# Mutations in a minibinder against PaaD

The target was phenylacetic acid degradation protein PaaD from *Agromyces*.

Target sequence: MTDAATEPAINREMMQRDRAAAWLGLVVERDDPGHAVVSMVVREEMTNGFGITHGGIVFALADTAFAISCNEDERVTVAAGADIAFLKSTVPGQTLTATAVRRTRSGRTGLYDVSVVDEHGEAVAEFRGRSISTNRTF

Starting binder sequence: EEDDESASKSPEGPKADARLYEAARELFEANGGLSVEEAVELVWKKHPEDRGLVDDKQLLKLVKHAQVYVKQQAASSGGRRAASR

A model of the two together, with the target as the first chain:
Amino acid sequence: MTDAATEPAINREMMQRDRAAAWLGLVVERDDPGHAVVSMVVREEMTNGFGITHGGIVFALADTAFAISCNEDERVTVAAGADIAFLKSTVPGQTLTATAVRRTRSGRTGLYDVSVVDEHGEAVAEFRGRSISTNRTF
Amino acid sequence: EEDDESASKSPEGPKADARLYEAARELFEANGGLSVEEAVELVWKKHPEDRGLVDDKQLLKLVKHAQVYVKQQAASSGGRRAASR
Repeated sequence: MTDAATEPAINREMMQRDRAAAWLGLVVERDDPGHAVVSMVVREEMTNGFGITHGGIVFALADTAFAISCNEDERVTVAAGADIAFLKSTVPGQTLTATAVRRTRSGRTGLYDVSVVDEHGEAVAEFRGRSISTNRTF
Repeated sequence: EEDDESASKSPEGPKADARLYEAARELFEANGGLSVEEAVELVWKKHPEDRGLVDDKQLLKLVKHAQVYVKQQAASSGGRRAASR
């Protein structure tokens, strides 16, 4: 139905106030109901003591894509739980892309998968988030 | 001996990307009114050695990311940017 690929730069109200996303330097590439794509360039200050991207940074990228994808309507929807599998280390300069897709929604709960890939399309992480819709609206 | 078919997976690729991204970030931090096109030109002037490792399309992506990052930091830090535009 929607041709979201022709939409201008994503200007979501929730992203406008997301200071963590601003610190990460996230770019929202796609924002459709149940489908979000977010990218990030790994910076030197994002590394752990081994010189690779801190796992918490990769988690934050995936979590943001999840948050965008699960906020499909006016109801504020938040994380109720998440897990991540780290598949490949990354280093400063790499561009990571997180793609969140809805698996299912039932009542107030939802389940979303996020795949994180590097600039060559190689798998970096897999994330699964469980959402819960609140009674609050934006 | 040169290995020209491994450039896409060599450790030199991410290092070049990091140098070019950081150069772009510094440019936008110093001059927030710089266009993406101007920044691309200046980054290439600063790091001509990376032309063999990073193509123009990839550099453009890195420069746009740097611009977004710098704009987001200025808006999020609670400080106002200096009136130097």

All structures and outcomes were computational predictions, evaluated at the interface rather than measured.

## p.Leu42Ala, p.Gly52Ser, p.His65Asn and p.Tyr69Phe

These four binder mutations produced looser predicted binding than the starting design, which remained the incumbent (the best design so far). The variant could not be placed reliably. Binder His65 had packed against target Val27, Ser39, Met40 and Val41 and hydrogen-bonded to Ser39, while binder Tyr69 had met target Gly25 and Arg43. The other two positions lacked stable contacts, making 65 and 69 the likelier causes.

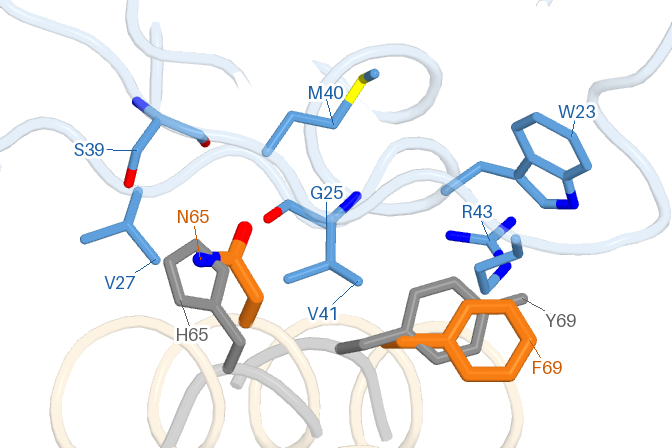
p.His65Asn and p.Tyr69Phe, with old side chains gray, new ones orange, and target residues, including Ser39, Val41 and Arg43, blue. These views use one predicted model apiece and draw its polar contacts as dashes; the description keeps to bonds found in a majority of the models.

## p.Pro14Phe, p.Asp17Ile, p.Arg25Phe and p.Leu62Phe

The predicted verdict on this hydrophobic set was an impaired binder, with no dependable pose. Originally, binder Pro14 lay against target Val91 and Gln94, Asp17 against target Gly93, and Leu62 against target Val41, while Arg25 formed a salt bridge with target Glu45. Added bulk or the lost charge pair may have been responsible.

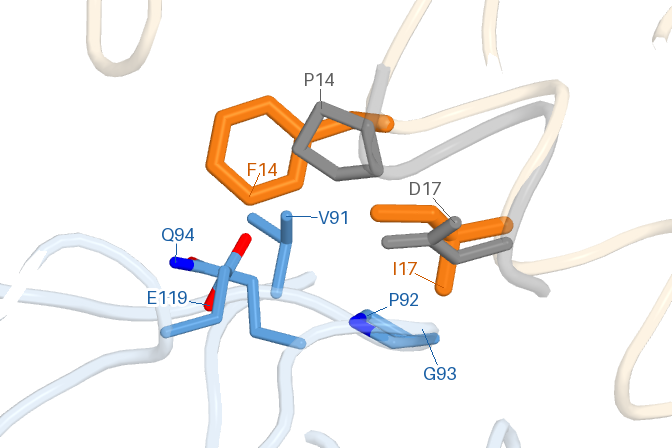
p.Pro14Phe and p.Asp17Ile, laid onto the earlier pose, with target Val91, Gly93 and Gln94.

## p.Pro14Val and p.Asp17Glu

With p.Pro14Val and p.Asp17Glu, the binder's modelled hold was weaker, and its placement was uncertain. Both original residues had rested on the target's Val91 to Gln94 segment, suggesting that this patch was sensitive even to modest changes of shape.

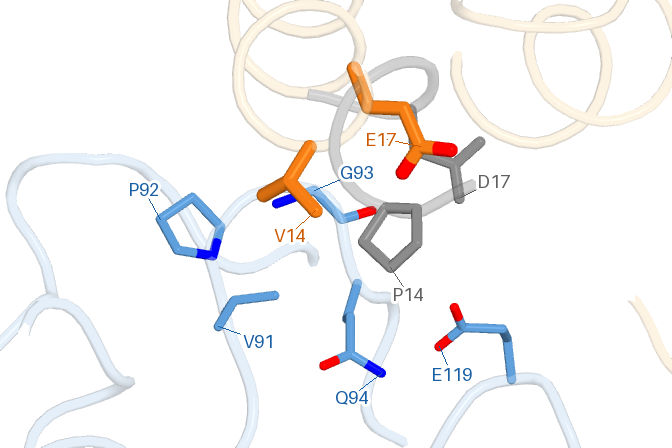
p.Pro14Val and p.Asp17Glu with target Val91, Gly93, Gln94 and Glu119.

## p.Lys9Arg, p.Gln58Asp, p.Lys64Arg and p.Ser76Leu

This variant was a stronger predicted binder and became the incumbent. In a shifted pose, binder Leu76 packed against target Met15, replacing serine's backbone hydrogen bond with target Arg19. Position 9 lost its salt bridge to target Glu122, and binder Asp58 and Arg64 made no lasting contact. Nonpolar packing by leucine was a plausible source of the gain, although it was not isolated.

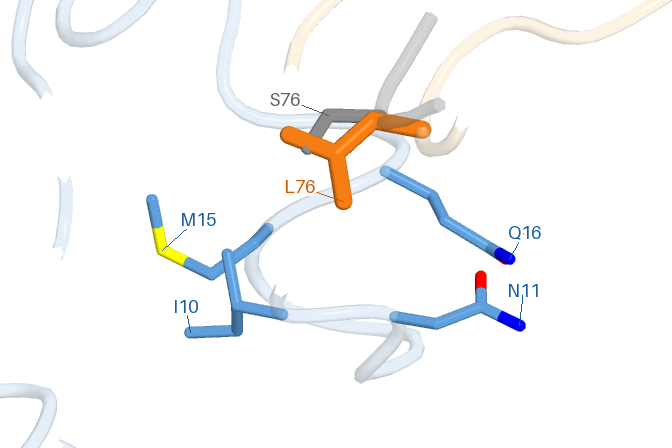
p.Ser76Leu, with the old binder laid onto the new pose, beside target Asn11, Met15 and Gln16.

## p.Asp17Glu, p.Tyr21Trp, p.Ala75Gly and p.Arg80Ile

Compared with the incumbent, these mutations gave looser computed binding. The pose moved, and binder Glu17 approached the like-charged target Glu119, while Trp21 kept tyrosine's contacts with target Val41 and Arg43. Positions 75 and 80 lost marginal contacts. Repulsion, or a helix loosened by glycine, could have contributed.

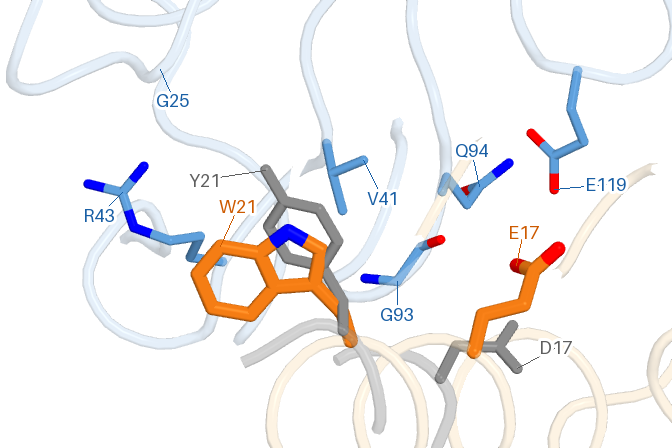
p.Tyr21Trp and p.Asp17Glu with target Val41, Arg43, Gly93 and Glu119.

## p.Tyr21Asn and p.Gln73Arg

For this pair, the prediction was an impaired binder. In an altered pose, binder Asn21 still touched target Val41 but no longer reached target Arg43. New packing by Arg73 on target Trp23 and by Arg25 on target Arg43 apparently did not make up for the missing aromatic ring.

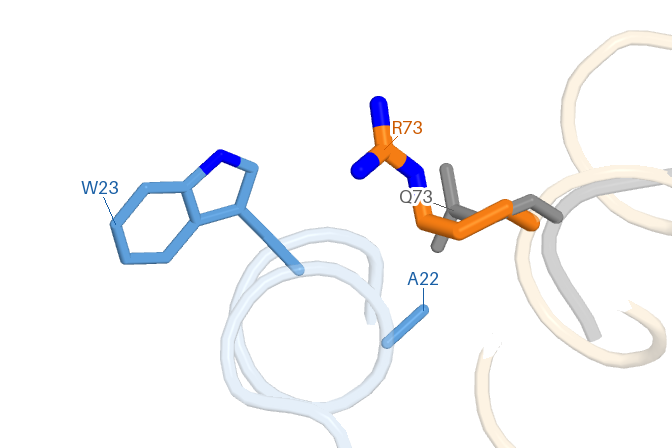
p.Gln73Arg, with the old binder laid onto the new pose, beside target Ala22 and Trp23.

## p.Arg25Lys, p.Lys46Glu, p.Gln73Met and p.Arg80Ala

In this variant, the predicted hold on the target was far weaker, and no trustworthy pose emerged. Binder Gln73 had packed against target Ala22, Arg25 had sat near target Arg43, and Arg80 had grazed target Gln16; binder Lys46 had no regular partner. These contacts did not explain so large a loss.

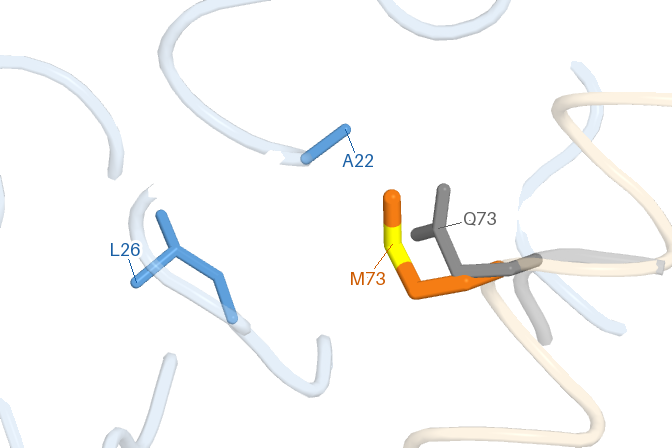
p.Gln73Met, laid onto the earlier pose, with target Ala22 and Leu26.

## p.Ala18Leu

As a variant of the incumbent, p.Ala18Leu was a far stronger predicted binder and was carried forward. Alanine had touched target Pro92, whereas leucine reached target Arg43 and Glu44. Charged residues carry nonpolar methylene groups, and the longer side chain probably covered surface that alanine left open. The gain came even though binder Leu62 lost contact with target Val41.

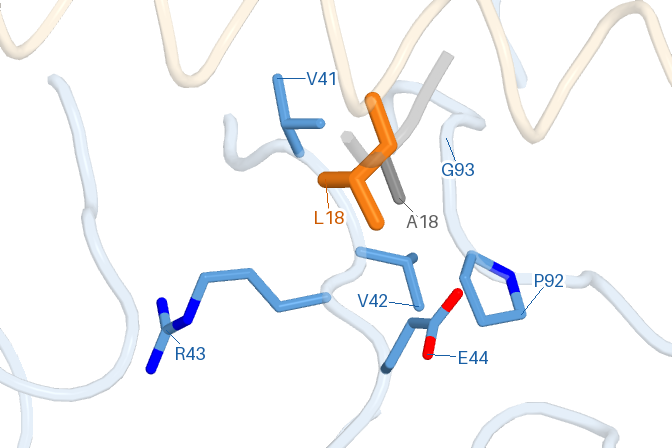
p.Ala18Leu with target Arg43, Glu44, Pro92 and Gly93.

## p.Glu22Ile and p.Leu76Ile

Together, these mutations produced looser modelled binding. Binder Leu76 had lain across target Asn11, Met15 and Gln16, but Ile76 met only target Ile10, and position 22 lost a glancing contact with target Arg43. Isoleucine branches closer to the backbone than leucine, which may have suited both the helix and this surface less well.

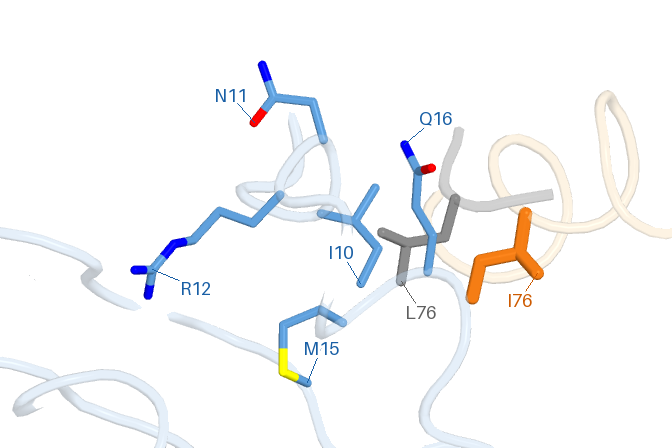
p.Leu76Ile with target Ile10, Asn11, Met15 and Gln16.

## p.Lys15Tyr

The computed verdict on p.Lys15Tyr was a severely impaired binder, whose position on the target was unresolved. Binder Lys15 had only brushed target Pro92, so its contacts left the size of the effect unexplained.

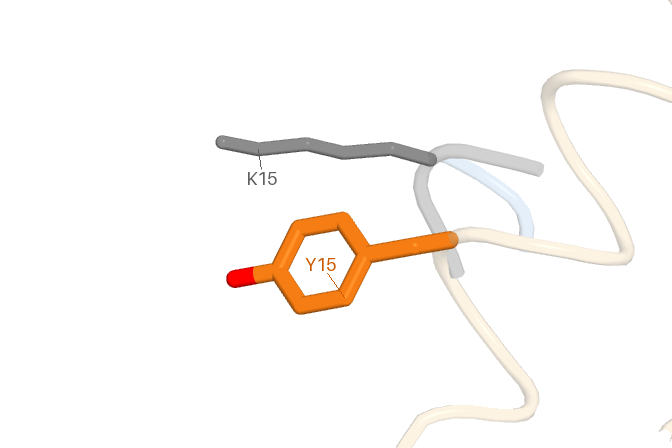
p.Lys15Tyr, with no target residue close enough to be drawn.

## p.Glu5Gly, p.Pro14His, p.Leu18Ile and p.Tyr69Leu

With these four mutations, the binder's expected hold was far weaker. Binder Ile18 met target Gly93 in place of Arg43 and Glu44, and Leu69 lacked tyrosine's hydrogen bond to the backbone of target Ala22. Binder His14 added target Gln94, while position 5 stayed uninvolved. As the pose shifted, binder His65 and Gln72 also lost hydrogen bonds to the target backbone. No single mutation could be blamed.

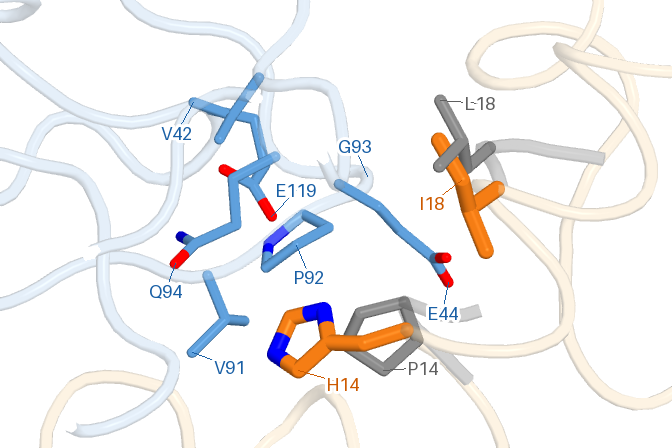
p.Leu18Ile and p.Pro14His with target Glu44, Val91, Gly93 and Gln94.

## p.Tyr69Leu

Alone, p.Tyr69Leu made a weaker predicted binder. Leucine packed against target Gly25 and Arg43, but the hydrogen bond to the backbone of target Ala22 disappeared. In the shifted pose, binder His65 lost its bond to the backbone of target Ser39, and Leu76 left target Met15. Tyrosine's reach and hydroxyl group may have helped to seat this helix.

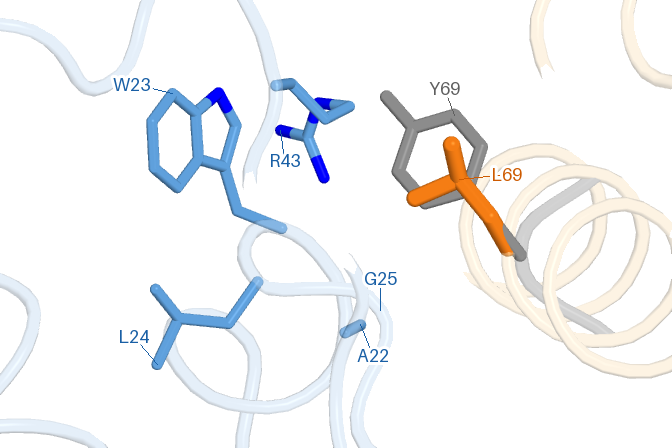
p.Tyr69Leu, with the old binder laid onto the new pose, beside target Ala22, Gly25 and Arg43.

## p.Pro14Ile

Relative to the incumbent, p.Pro14Ile produced looser predicted binding. Isoleucine kept target Val91 and added target Gln94, but the binder moved. Despite new packing elsewhere, Leu18 left target Arg43, and binder His65 and Tyr69 lost hydrogen bonds to the target backbone. Compact, rigid proline perhaps supported a better overall fit.

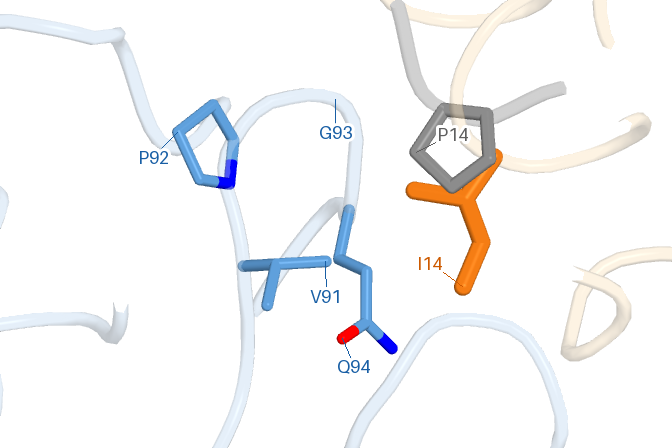
p.Pro14Ile with target Val91, Pro92, Gly93 and Gln94.

## p.Asp17Lys and p.Lys61Thr

The prediction for this pair was an improved binder, which became the incumbent. Binder Asp17 had sat near the like-charged target Glu119; lysine formed a salt bridge with it and still packed against target Gly93. Binder Thr61 merely skimmed target Thr95, so charge reversal was the likelier cause, though it was not tested alone.

The pose also shifted. Binder Arg9 paired with target Glu122, Leu18 moved from target Arg43 to Pro92 and Gly93, and binder His65 and Tyr69 lost their bonds to the target backbone, which were evidently dispensable here.

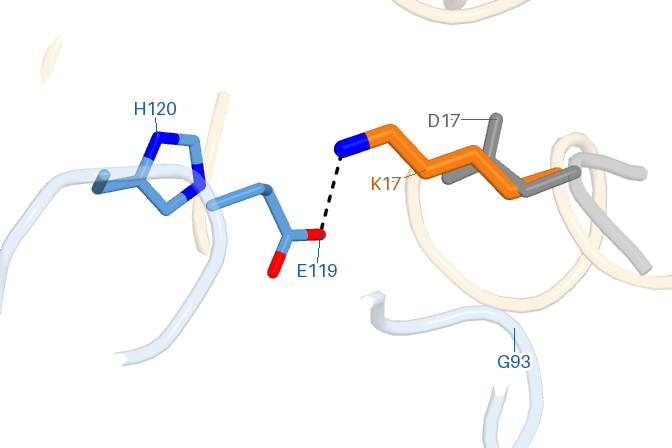
p.Asp17Lys with target Gly93, Glu119 and His120.

## p.Arg81Phe

In the p.Arg81Phe variant, the modelled hold was essentially unchanged, and the incumbent was retained. Neither side chain engaged the target from this loop. The salt bridge between binder Arg9 and target Glu122 vanished, suggesting that it contributed little.

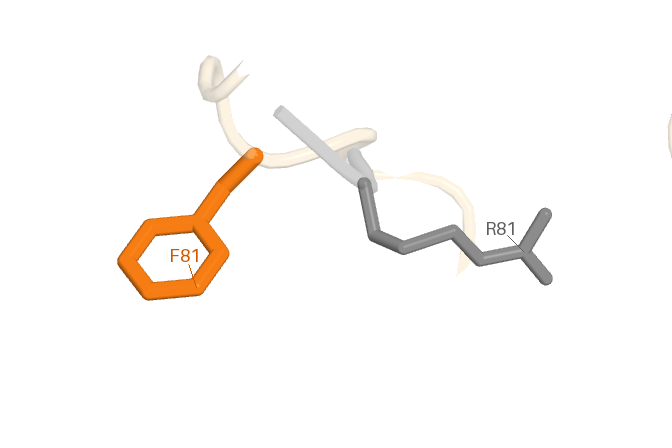
p.Arg81Phe, with the old binder laid onto the new pose and no target residue near enough to draw.

## p.Ser8Val

The p.Ser8Val variant was predicted to be about as effective a binder as the incumbent and was not adopted. Serine's faint contact with target His120 was lost at no evident cost.

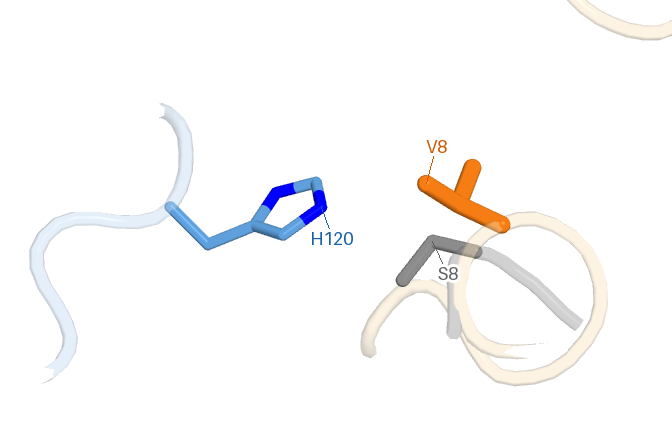
p.Ser8Val with target His120.

## p.Glu2Ile and p.Asp3Ser

These two mutations produced roughly equivalent computed binding and were not kept. Neither position contacted the target consistently before or after, which probably explained why removing their charges mattered little.

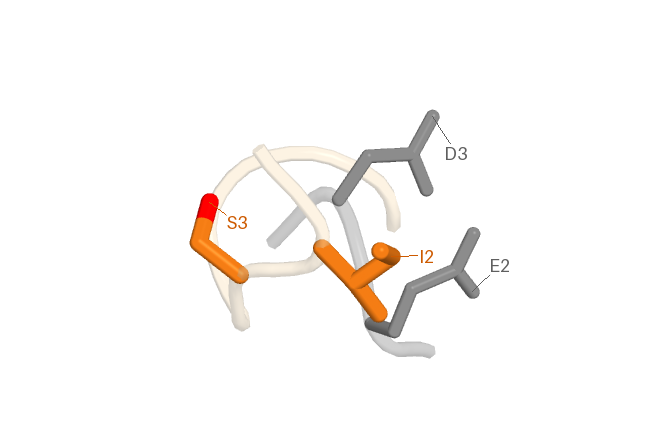
p.Asp3Ser and p.Glu2Ile, with no target residue within drawing distance.

## p.Leu18Glu

For p.Leu18Glu, the predicted verdict was a greatly impaired binder. Leucine had packed against target Pro92 and Gly93; glutamate kept only the former and brought a negative charge close to target Glu44. Repulsion and reduced nonpolar packing probably acted together, consistent with leucine's earlier advantage over alanine.

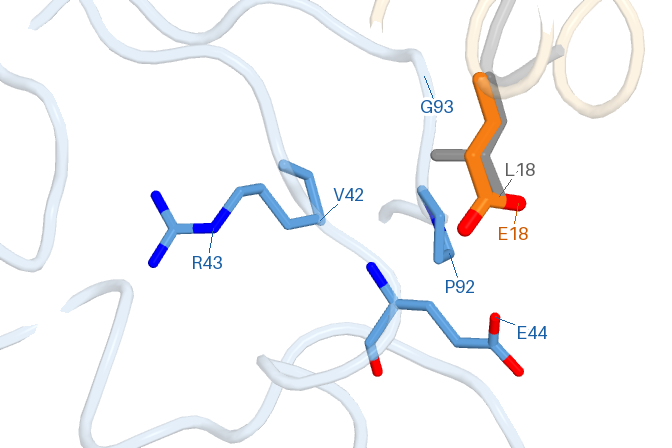
p.Leu18Glu with target Arg43, Glu44, Pro92 and Gly93.

## p.Tyr21Lys and p.Val68Met

With this pair, the binder's predicted hold was far weaker, and no reliable pose was found. Binder Tyr21 had rested on target Val41 and Arg43, and Val68 on target Val27. Replacing a ring with a positive charge beside arginine was a plausible cause, although the longer methionine may also have interfered.

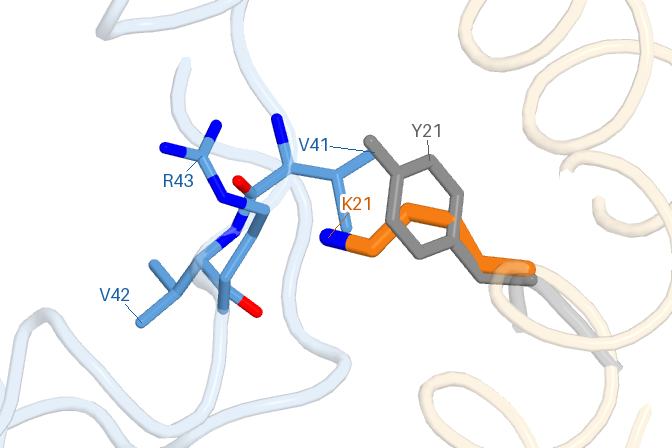
p.Tyr21Lys, laid onto the earlier pose, with target Val41, Val42 and Arg43.

## The final design and the target's preferences

The best design carried p.Lys9Arg, p.Asp17Lys, p.Ala18Leu, p.Gln58Asp, p.Lys61Thr, p.Lys64Arg and p.Ser76Leu. It was predicted to bind far better than the starting design, through a confidently modelled interface.

Final binder sequence: EEDDESASRSPEGPKAKLRLYEAARELFEANGGLSVEEAVELVWKKHPEDRGLVDDKDLLTLVRHAQVYVKQQAALSGGRRAASR

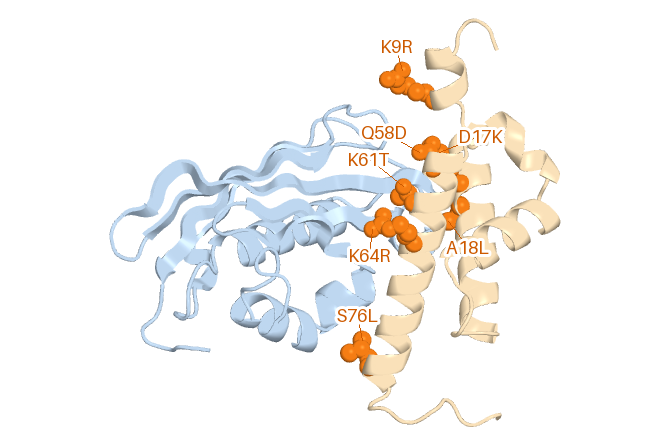
The final complex, with the target pale blue, the binder pale orange, and side chains that differ from the start as orange spheres.

Two binder helices carried most of the interface. On the helix spanning positions 14 to 25, the predictions most clearly favored leucine at 18, against target Pro92 and Gly93. They also favored proline at 14, beside target Val91, and lysine over tyrosine at 15. Combined mutations pointed less firmly to a positive charge at 17, facing target Glu119, and tyrosine at 21, over target Val41 and Arg43.

On the other helix, the predictions favored tyrosine over leucine at 69, near target Gly25 and Arg43. They were also consistent with histidine at 65 against target Ser39 to Val41, compact valine at 68 on target Val27, glutamine at 73 bonding to the backbone of target Ala22, and leucine at 76, finally against target Arg19 and Ala22. None of these four was varied alone.

The predictions disfavored acidic side chains at 17 and 18, near target Glu119 and Glu44, and the wholesale addition of bulky hydrophobic residues at the interface. Mutations at binder positions 2, 3, 8 and 81 offered no computed benefit.